# Redesigning a nanobody against a cupin protein

The target is a cupin type-2 domain-containing protein: MSDVLREARATVVKVRPEREMMTTQRLPYFVGISAGTAGATGLSMYMVVVPPGGHAEPHFHADYETANFQLEGRIETRYGPGLRESVITEAGDFLFIPPGVPHQPFNLDDARPARAIVARNHPDEHERVVPYDPAADA

The starting binder is a nanobody (VHH): EVQLVESGGGLVQPGGSLTLSCAASGFTFSLAGMAWYRQAPGKKRELVAGVDQAGVTVYMDSVKGRFTISRDNAKNSVYLQMNSLRAEDTAVYYCAAAYWDGIWKTYWGQGTLVTVSS

The predicted pose of the binder on its target:
Amino acid sequence: MSDVLREARATVVKVRPEREMMTTQRLPYFVGISAGTAGATGLSMYMVVVPPGGHAEPHFHADYETANFQLEGRIETRYGPGLRESVITEAGDFLFIPPGVPHQPFNLDDARPARAIVARNHPDEHERVVPYDPAADA
Amino acid sequence: EVQLVESGGGLVQPGGSLTLSCAASGFTFSLAGMAWYRQAPGKKRELVAGVDQAGVTVYMDSVKGRFTISRDNAKNSVYLQMNSLRAEDTAVYYCAAAYWDGIWKTYWGQGTLVTVSS
């Protein structure tokens, strides 16, 4: 079968992520669209749940863009050199993070989770990061 | 238990070369983003180089062209090749890993000392 015929068979794919994957401590996200789930070649999209009072350690992405759409809750994203800048997003807000910009999200609510859709111009289902120490730019 | 063990530090003359290694265990190495940081006495810890899970690299400006970060997922290791060493490169060098465990977490090694001196 030629590559042209395989490409011609590409079609619309619906993905429903499994909720159990987000309740286990060993799985990353509710993966929606990726190379693995939908045959995507240039983008990925998934739902992130940040637990009550939770936060990520600081990081950045070397070579791709991130776009978030907030579904629920409030997230403070600290960003830039030394993480000195911040922005708060709530349901309905979009957030764009360029490559190379360090950032660290915080769920501002100690009782409720925060949820966002995350899209990237990279098809991998796993987020790719470089660890960032904000003291390096303090 | 996550462990990052740096090795390869030592005393070297200016203009010399040294290779640092970081052996990782306790997590799936191919799923981690890796970096080398350094801290000189009385200075802030600074990023030297990073390599993500796909092998994409970043470098601080002062080491570009002199240092090369690489990773070997089969050996669960990350390396820093340091060439054309200068006195200003004297520092403790730390391996760092960013790994997903429900949220992004950063793990640090104990450090290996590099001294560049005549």

The site consists mostly of target loops, around T24–P28, H55–D63 and E127–A138. The nanobody meets them with its framework and its variable loops, CDR1 to CDR3. Numbering is sequential along each chain, with no antibody scheme applied.

All structures and outcomes here are computed predictions, not laboratory measurements. Each trial modifies the reference, meaning the best design so far, and is judged against it.

## Trial 1

What happens with Q53T + D101L, in CDR2 and CDR3?

Result: The pair is strongly disfavored by the calculation. Binder Q53 lies against target R128 and hydrogen-bonds to the V129 backbone, while binder D101 has no stable contact. Threonine may be too short to make that bond, but the variant cannot be placed reliably, so the cause is uncertain.

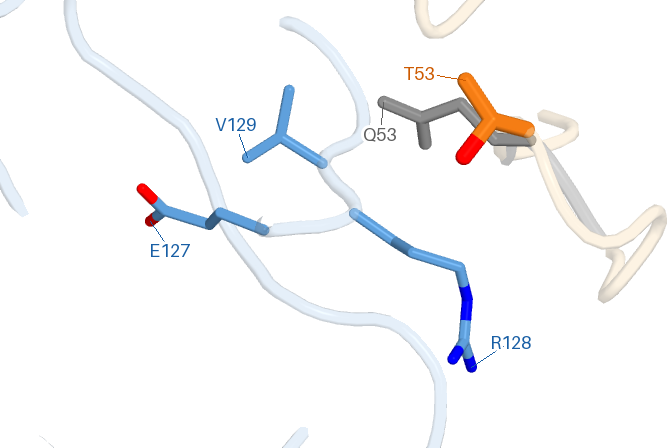
Q53T beside target E127, R128 and V129, with the old side chain gray, the new one orange and target residues blue. In every panel, a dashed line is a polar contact in that particular model; the text follows the consensus of the predictions, so the two can differ.

## Trial 2

How does CDR3 respond to A97V + W104K?

Result: Predicted binding is greatly reduced. Binder A97 only grazes target P131, but W104 rests against target H59, E127 and V129, hydrogen-bonds to E127 and pairs backbones with E57. No dependable pose emerges, perhaps because lysine cannot replace the broad indole ring.

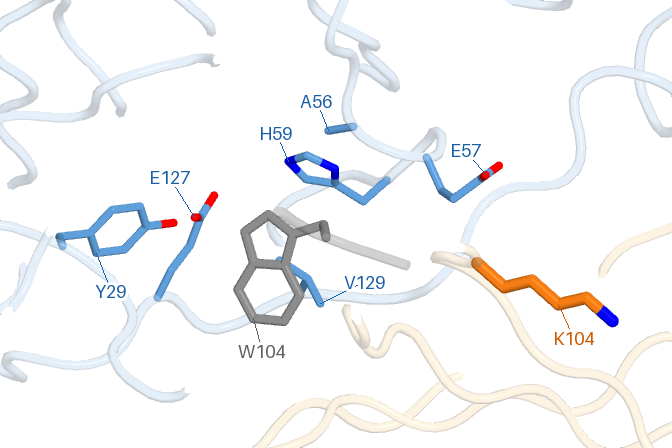
W104K overlaid on the reference pose, near target E57, H59, E127 and V129.

## Trial 3

What do longer CDR3 side chains do in A98M + T106Q?

Result: This design comes out far ahead in the prediction and becomes the reference. Binder A98 touches only target P131, whereas M98 also reaches E57, H59 and V129, suggesting that flexible methionine fills spare room.

Binder Q106 keeps threonine's contact with target E57 and adds P131. It also hydrogen-bonds to E57 through its own backbone, and to the backbones of target P58 and Y132. Either substitution could supply the gain.

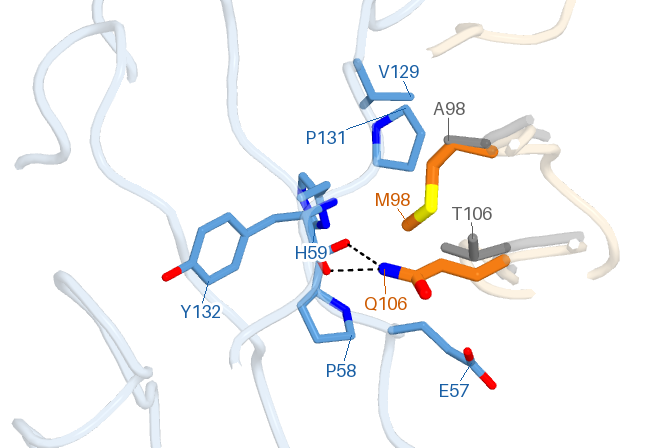
A98M and T106Q among target E57, P58, H59, V129, P131 and Y132.

## Trial 4

What follows from I103V + Q106Y in CDR3?

Result: The variant is far inferior by the score. Binder residue 103 trades target H55 and A56 for R26. Y106 retains most of glutamine's contacts, but both it and binder W104 lose their backbone bonds to target E57. The loop may have shifted, and a new contact between binder Y37 and target A136 does not make up the loss.

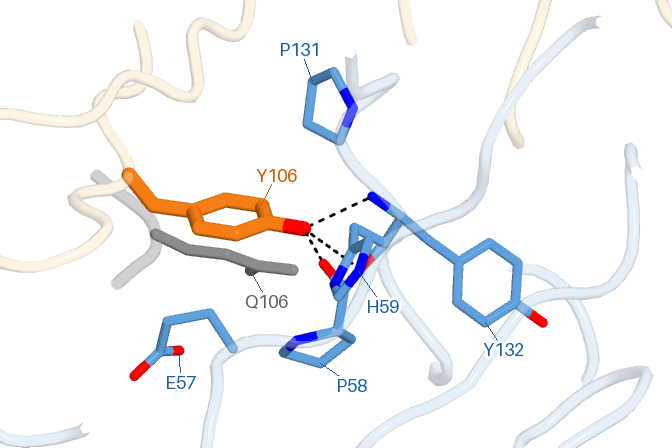
Q106Y with target E57, P58, P131 and Y132.

## Trial 5

How does A35T + Y99D, in CDR1 and CDR3, fare?

Result: The predicted effect is negative. Binder residue 35 touches target P131 before and after, and residue 99 has no lasting target contact in either form. The contacts do not explain the decline.

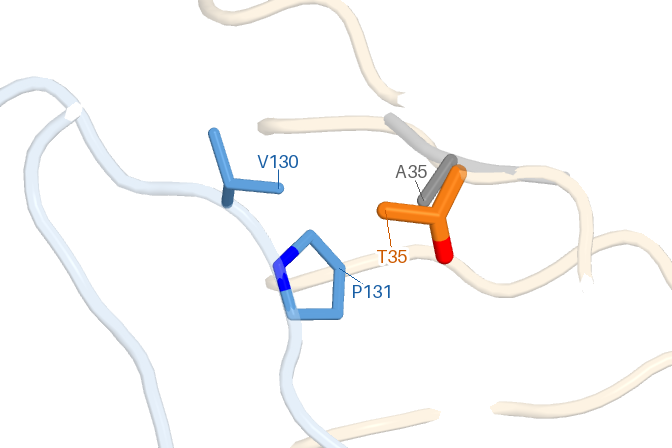
A35T next to target V130 and P131.

## Trial 6

What does A97W + W104N do to CDR3?

Result: It comes out far behind in the prediction. Despite its size, binder W97 still only brushes target P131. N104 gives up tryptophan's packing against target E127 and V129 and its bonds to E57 and E127, while binder W100 moves from target P28 to E127. Losing the large ring at 104 is again a plausible cause.

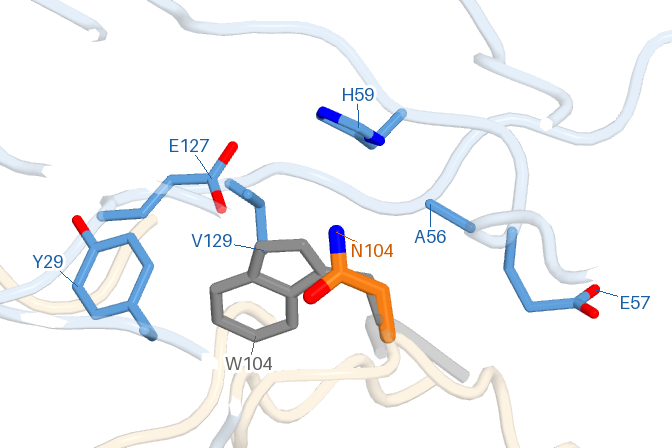
W104N near target A56, E57, E127 and V129.

## Trial 7

What if two alanines, in CDR1 and CDR2, grow through A35I + A54Q?

Result: The calculation heavily disfavors the pair. Binder A35 sits against target P131, and A54 against target R128. Larger side chains might crowd these spots, though there is no trustworthy pose in which to check.

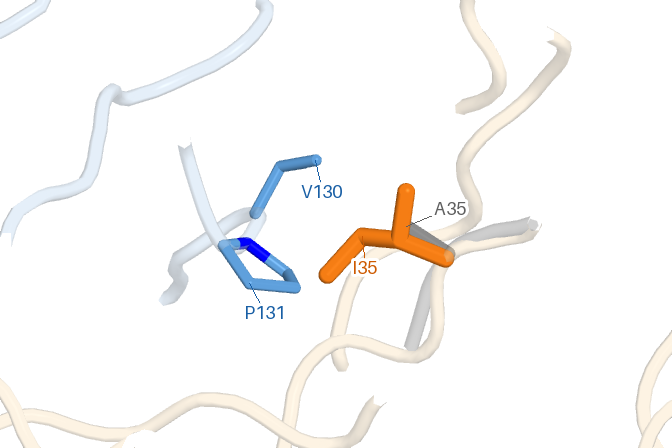
A35I overlaid on the reference pose, beside target V130 and P131.

## Trial 8

How does CDR2 take G50Y + V56A?

Result: The predicted effect is strongly negative. Binder G50 just reaches target V130, and V56 covers target A62 and D63. The variant's placement is uncertain, but tyrosine may lack room, and alanine offers less packing surface than valine.

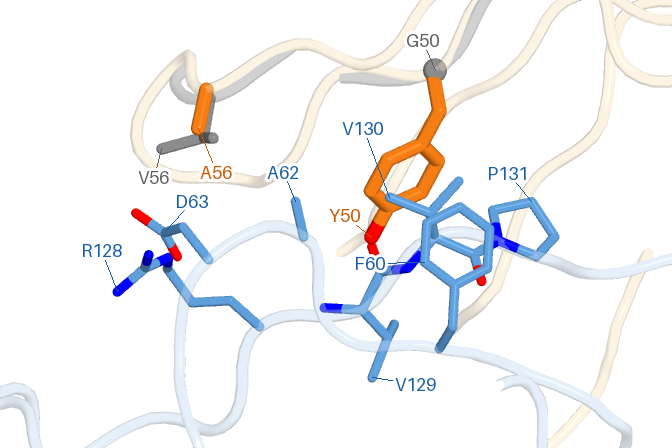
G50Y and V56A overlaid on the reference pose, with target F60, A62, D63 and V130.

## Trial 9

What comes of L31G + Q106M, in CDR1 and CDR3?

Result: Predicted binding is sharply reduced. Glycine removes binder L31's slight contact with target H126. M106 lies against target P131 and Y132 but makes none of Q106's hydrogen bonds, suggesting that similar length is not enough. Binder K44 also loses its bond to the target A138 backbone, and W100 its contact with target P28.

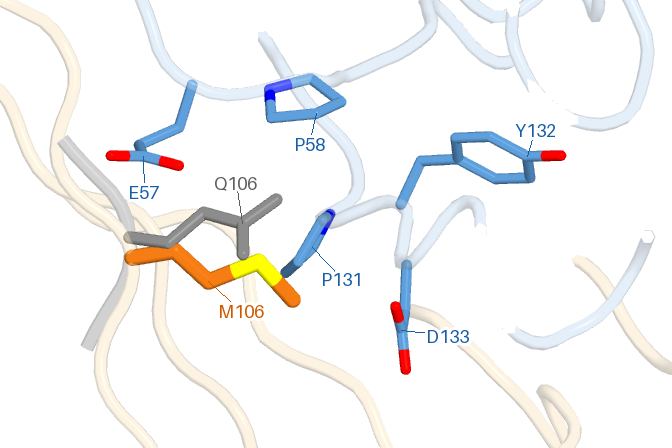
Q106M among target E57, P58, P131 and Y132.

## Trial 10

Where does G50H + A97L, in CDR2 and CDR3, leave the design?

Result: By the score, it is much inferior. Binder G50 and A97 only skim target V130 and P131, respectively, yet enlarging both leaves no reliable pose. Light contact need not mean free space, and these positions may also shape the nanobody's own fold.

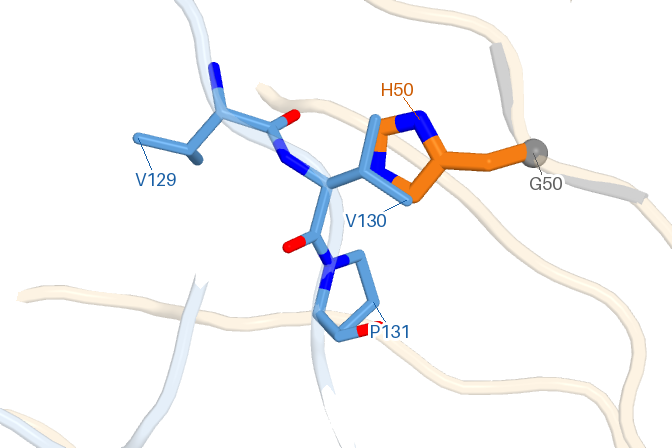
G50H overlaid on the reference pose, near target V129, V130 and P131.

## Trial 11

What is the effect of the aromatic substitutions W100Y + Q106F?

Result: The design falls far behind in the prediction. Binder W100 spans target L27, P28 and Y29, whereas the smaller tyrosine keeps only Y29. Nonpolar F106 contacts target P131 and Y132 without Q106's hydrogen bonds.

Binder W104 gains packing against target E57, but Y37 and I103 lose theirs against target Y132 and H55, respectively. The salt bridge from binder R45 to target D133 also goes.

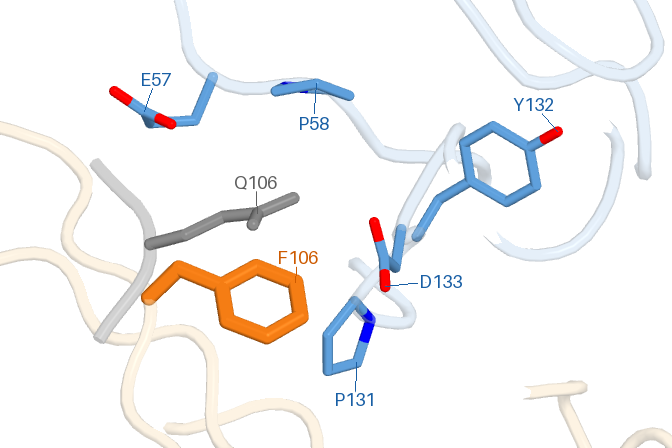
Q106F beside target E57, P58, P131 and Y132.

## Trial 12

How does G33Q + Q106R, in CDR1 and CDR3, compare?

Result: This pair is strongly disfavored by the calculation. Binder G33 lightly touches target V129 and P131, so glutamine may crowd them. Arginine at 106 might attract target E57, yet be too long for the bonds Q106 makes. Without a dependable pose, both ideas remain guesses.

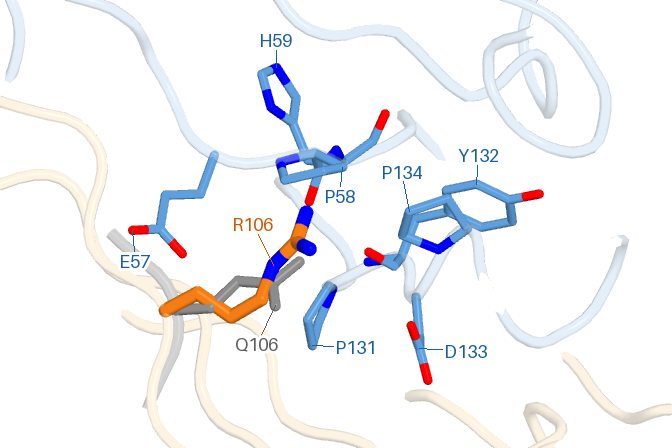
Q106R overlaid on the reference pose, with target E57, P58, Y132 and D133.

## Trial 13

What happens with Q53S + Q106F, which replaces two glutamines?

Result: Predicted binding is reduced. Binder Q53 bonds to the target backbone at E127 and V129, while the shorter serine merely grazes E127 and R128. F106 again lacks Q106's hydrogen bonds. As in trial 11, binder Y37 loses packing against target Y132 and R45 its bridge to target D133, which hints at a shared effect of F106. Binder A96 also leaves target P131.

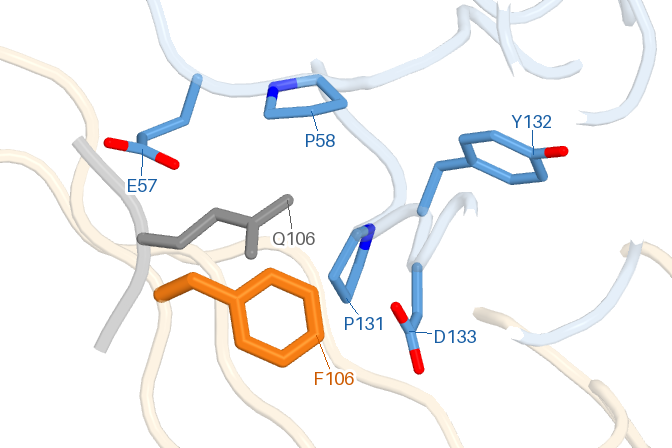
Q106F with target E57, P131, Y132 and D133.

## Trial 14

What does D52Y + Y99Q, in CDR2 and CDR3, bring?

Result: The predicted effect is large and negative. Binder Y99 has no steady target partner, but D52 forms a salt bridge with target R128 while lying near the like-charged D63. The variant cannot be placed with confidence. Losing the bridge and adding bulk may outweigh any relief from repulsion.

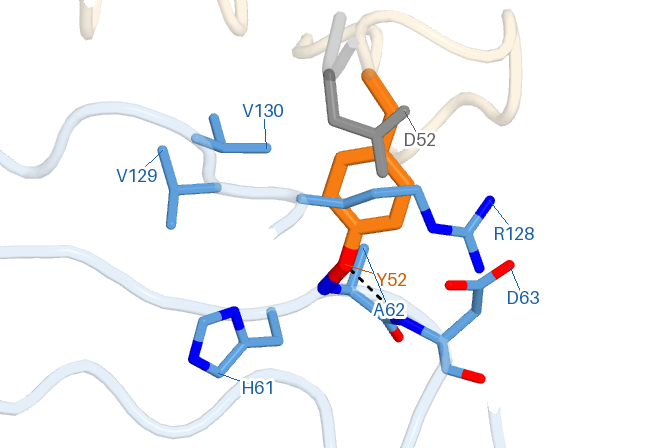
D52Y near target A62, D63 and R128.

## Trial 15

How do two leucines, Y99L + G102L, affect CDR3?

Result: Predicted binding is essentially unchanged, and the reference stays. Binder residue 99 still has no stable target contact. L102 leans against target R26, where glycine had only a faint contact with target V49, but the pair yields no clear benefit.

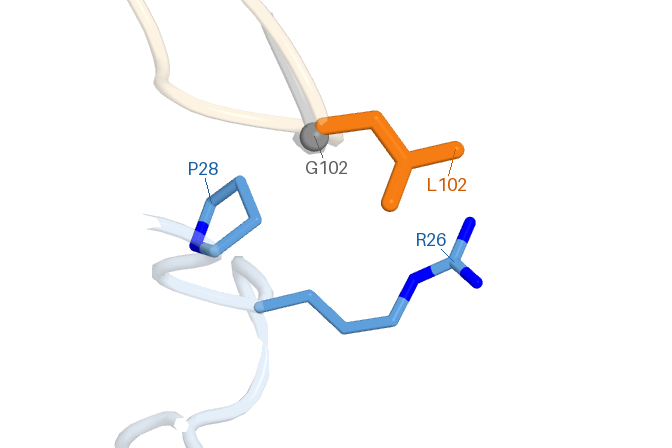
G102L beside target R26 and P28.

## Trial 16

What follows from M34A + Q106T, in CDR1 and CDR3?

Result: The variant is superior by the score and becomes the reference. Binder residue 34 only skims target V129, V130 and P131 in either form. T106 keeps the backbone bond to target E57 and the P131 contact, but drops the bonds to P58 and Y132.

Target A56 now meets binder W104 in place of I103. Binder Q53 loses its bond to target E127, and A96 its contact with target P131. These changes do not readily explain the gain.

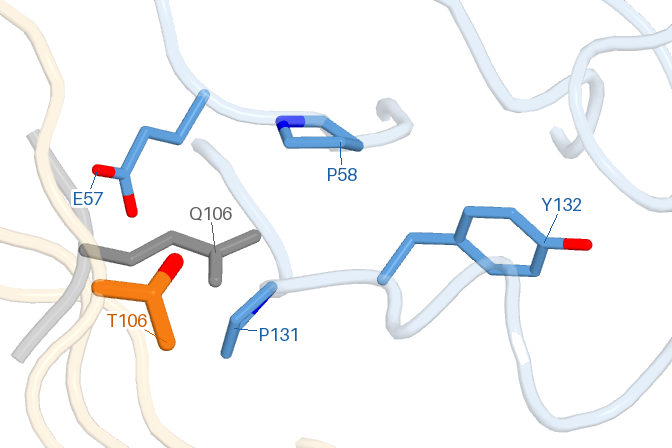
Q106T among target E57, P58, P131 and Y132.

## The final design

The best design overall comes from trial 16: EVQLVESGGGLVQPGGSLTLSCAASGFTFSLAGAAWYRQAPGKKRELVAGVDQAGVTVYMDSVKGRFTISRDNAKNSVYLQMNSLRAEDTAVYYCAAMYWDGIWKTYWGQGTLVTVSS

It comes out far ahead of the start in the prediction, with a confidently modelled interface. Because position 106 returns to threonine, the net change is M34A + A98M. The overall gain therefore does not require Q106, though neither remaining substitution is tested alone.

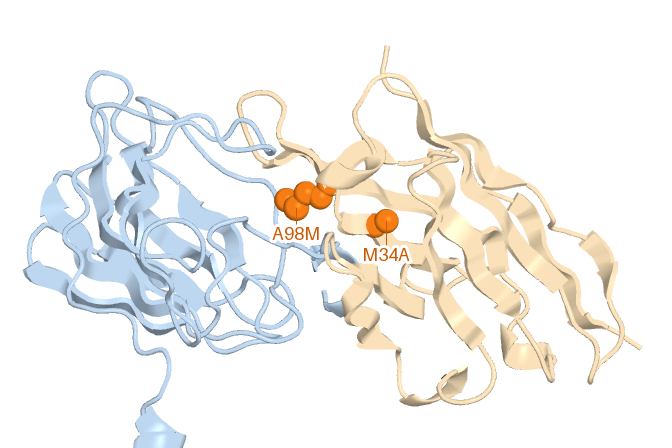
The final complex, with the target pale blue, the binder pale orange and side chains that differ from the start as orange spheres.

## What this target wants

The predictions favor a binder whose CDR3 covers the patch formed by target E57, H59, V129 and P131. Flexible, hydrophobic M98 reaches across it, while the broad rings of W104 and W100 cover target E127 and L27–P28, respectively. At binder position 106, the favored designs carry neutral, polar threonine or glutamine, with a backbone bond to target E57.

In CDR2, they keep acidic D52 against target R128, the long amide of Q53 at the target V129 backbone, and compact V56 and V58 around target A62. The framework, never varied here, contributes too: L47 meets target F60, while Y37, R45 and W108 gather around target D133.

The predictions disfavor designs that replace W104, shorten Q53, put aromatics, methionine or arginine at 106, or enlarge the small binder residues at 33, 35, 50, 54 and 97. Since every trial pairs two substitutions, each of these preferences is an inference.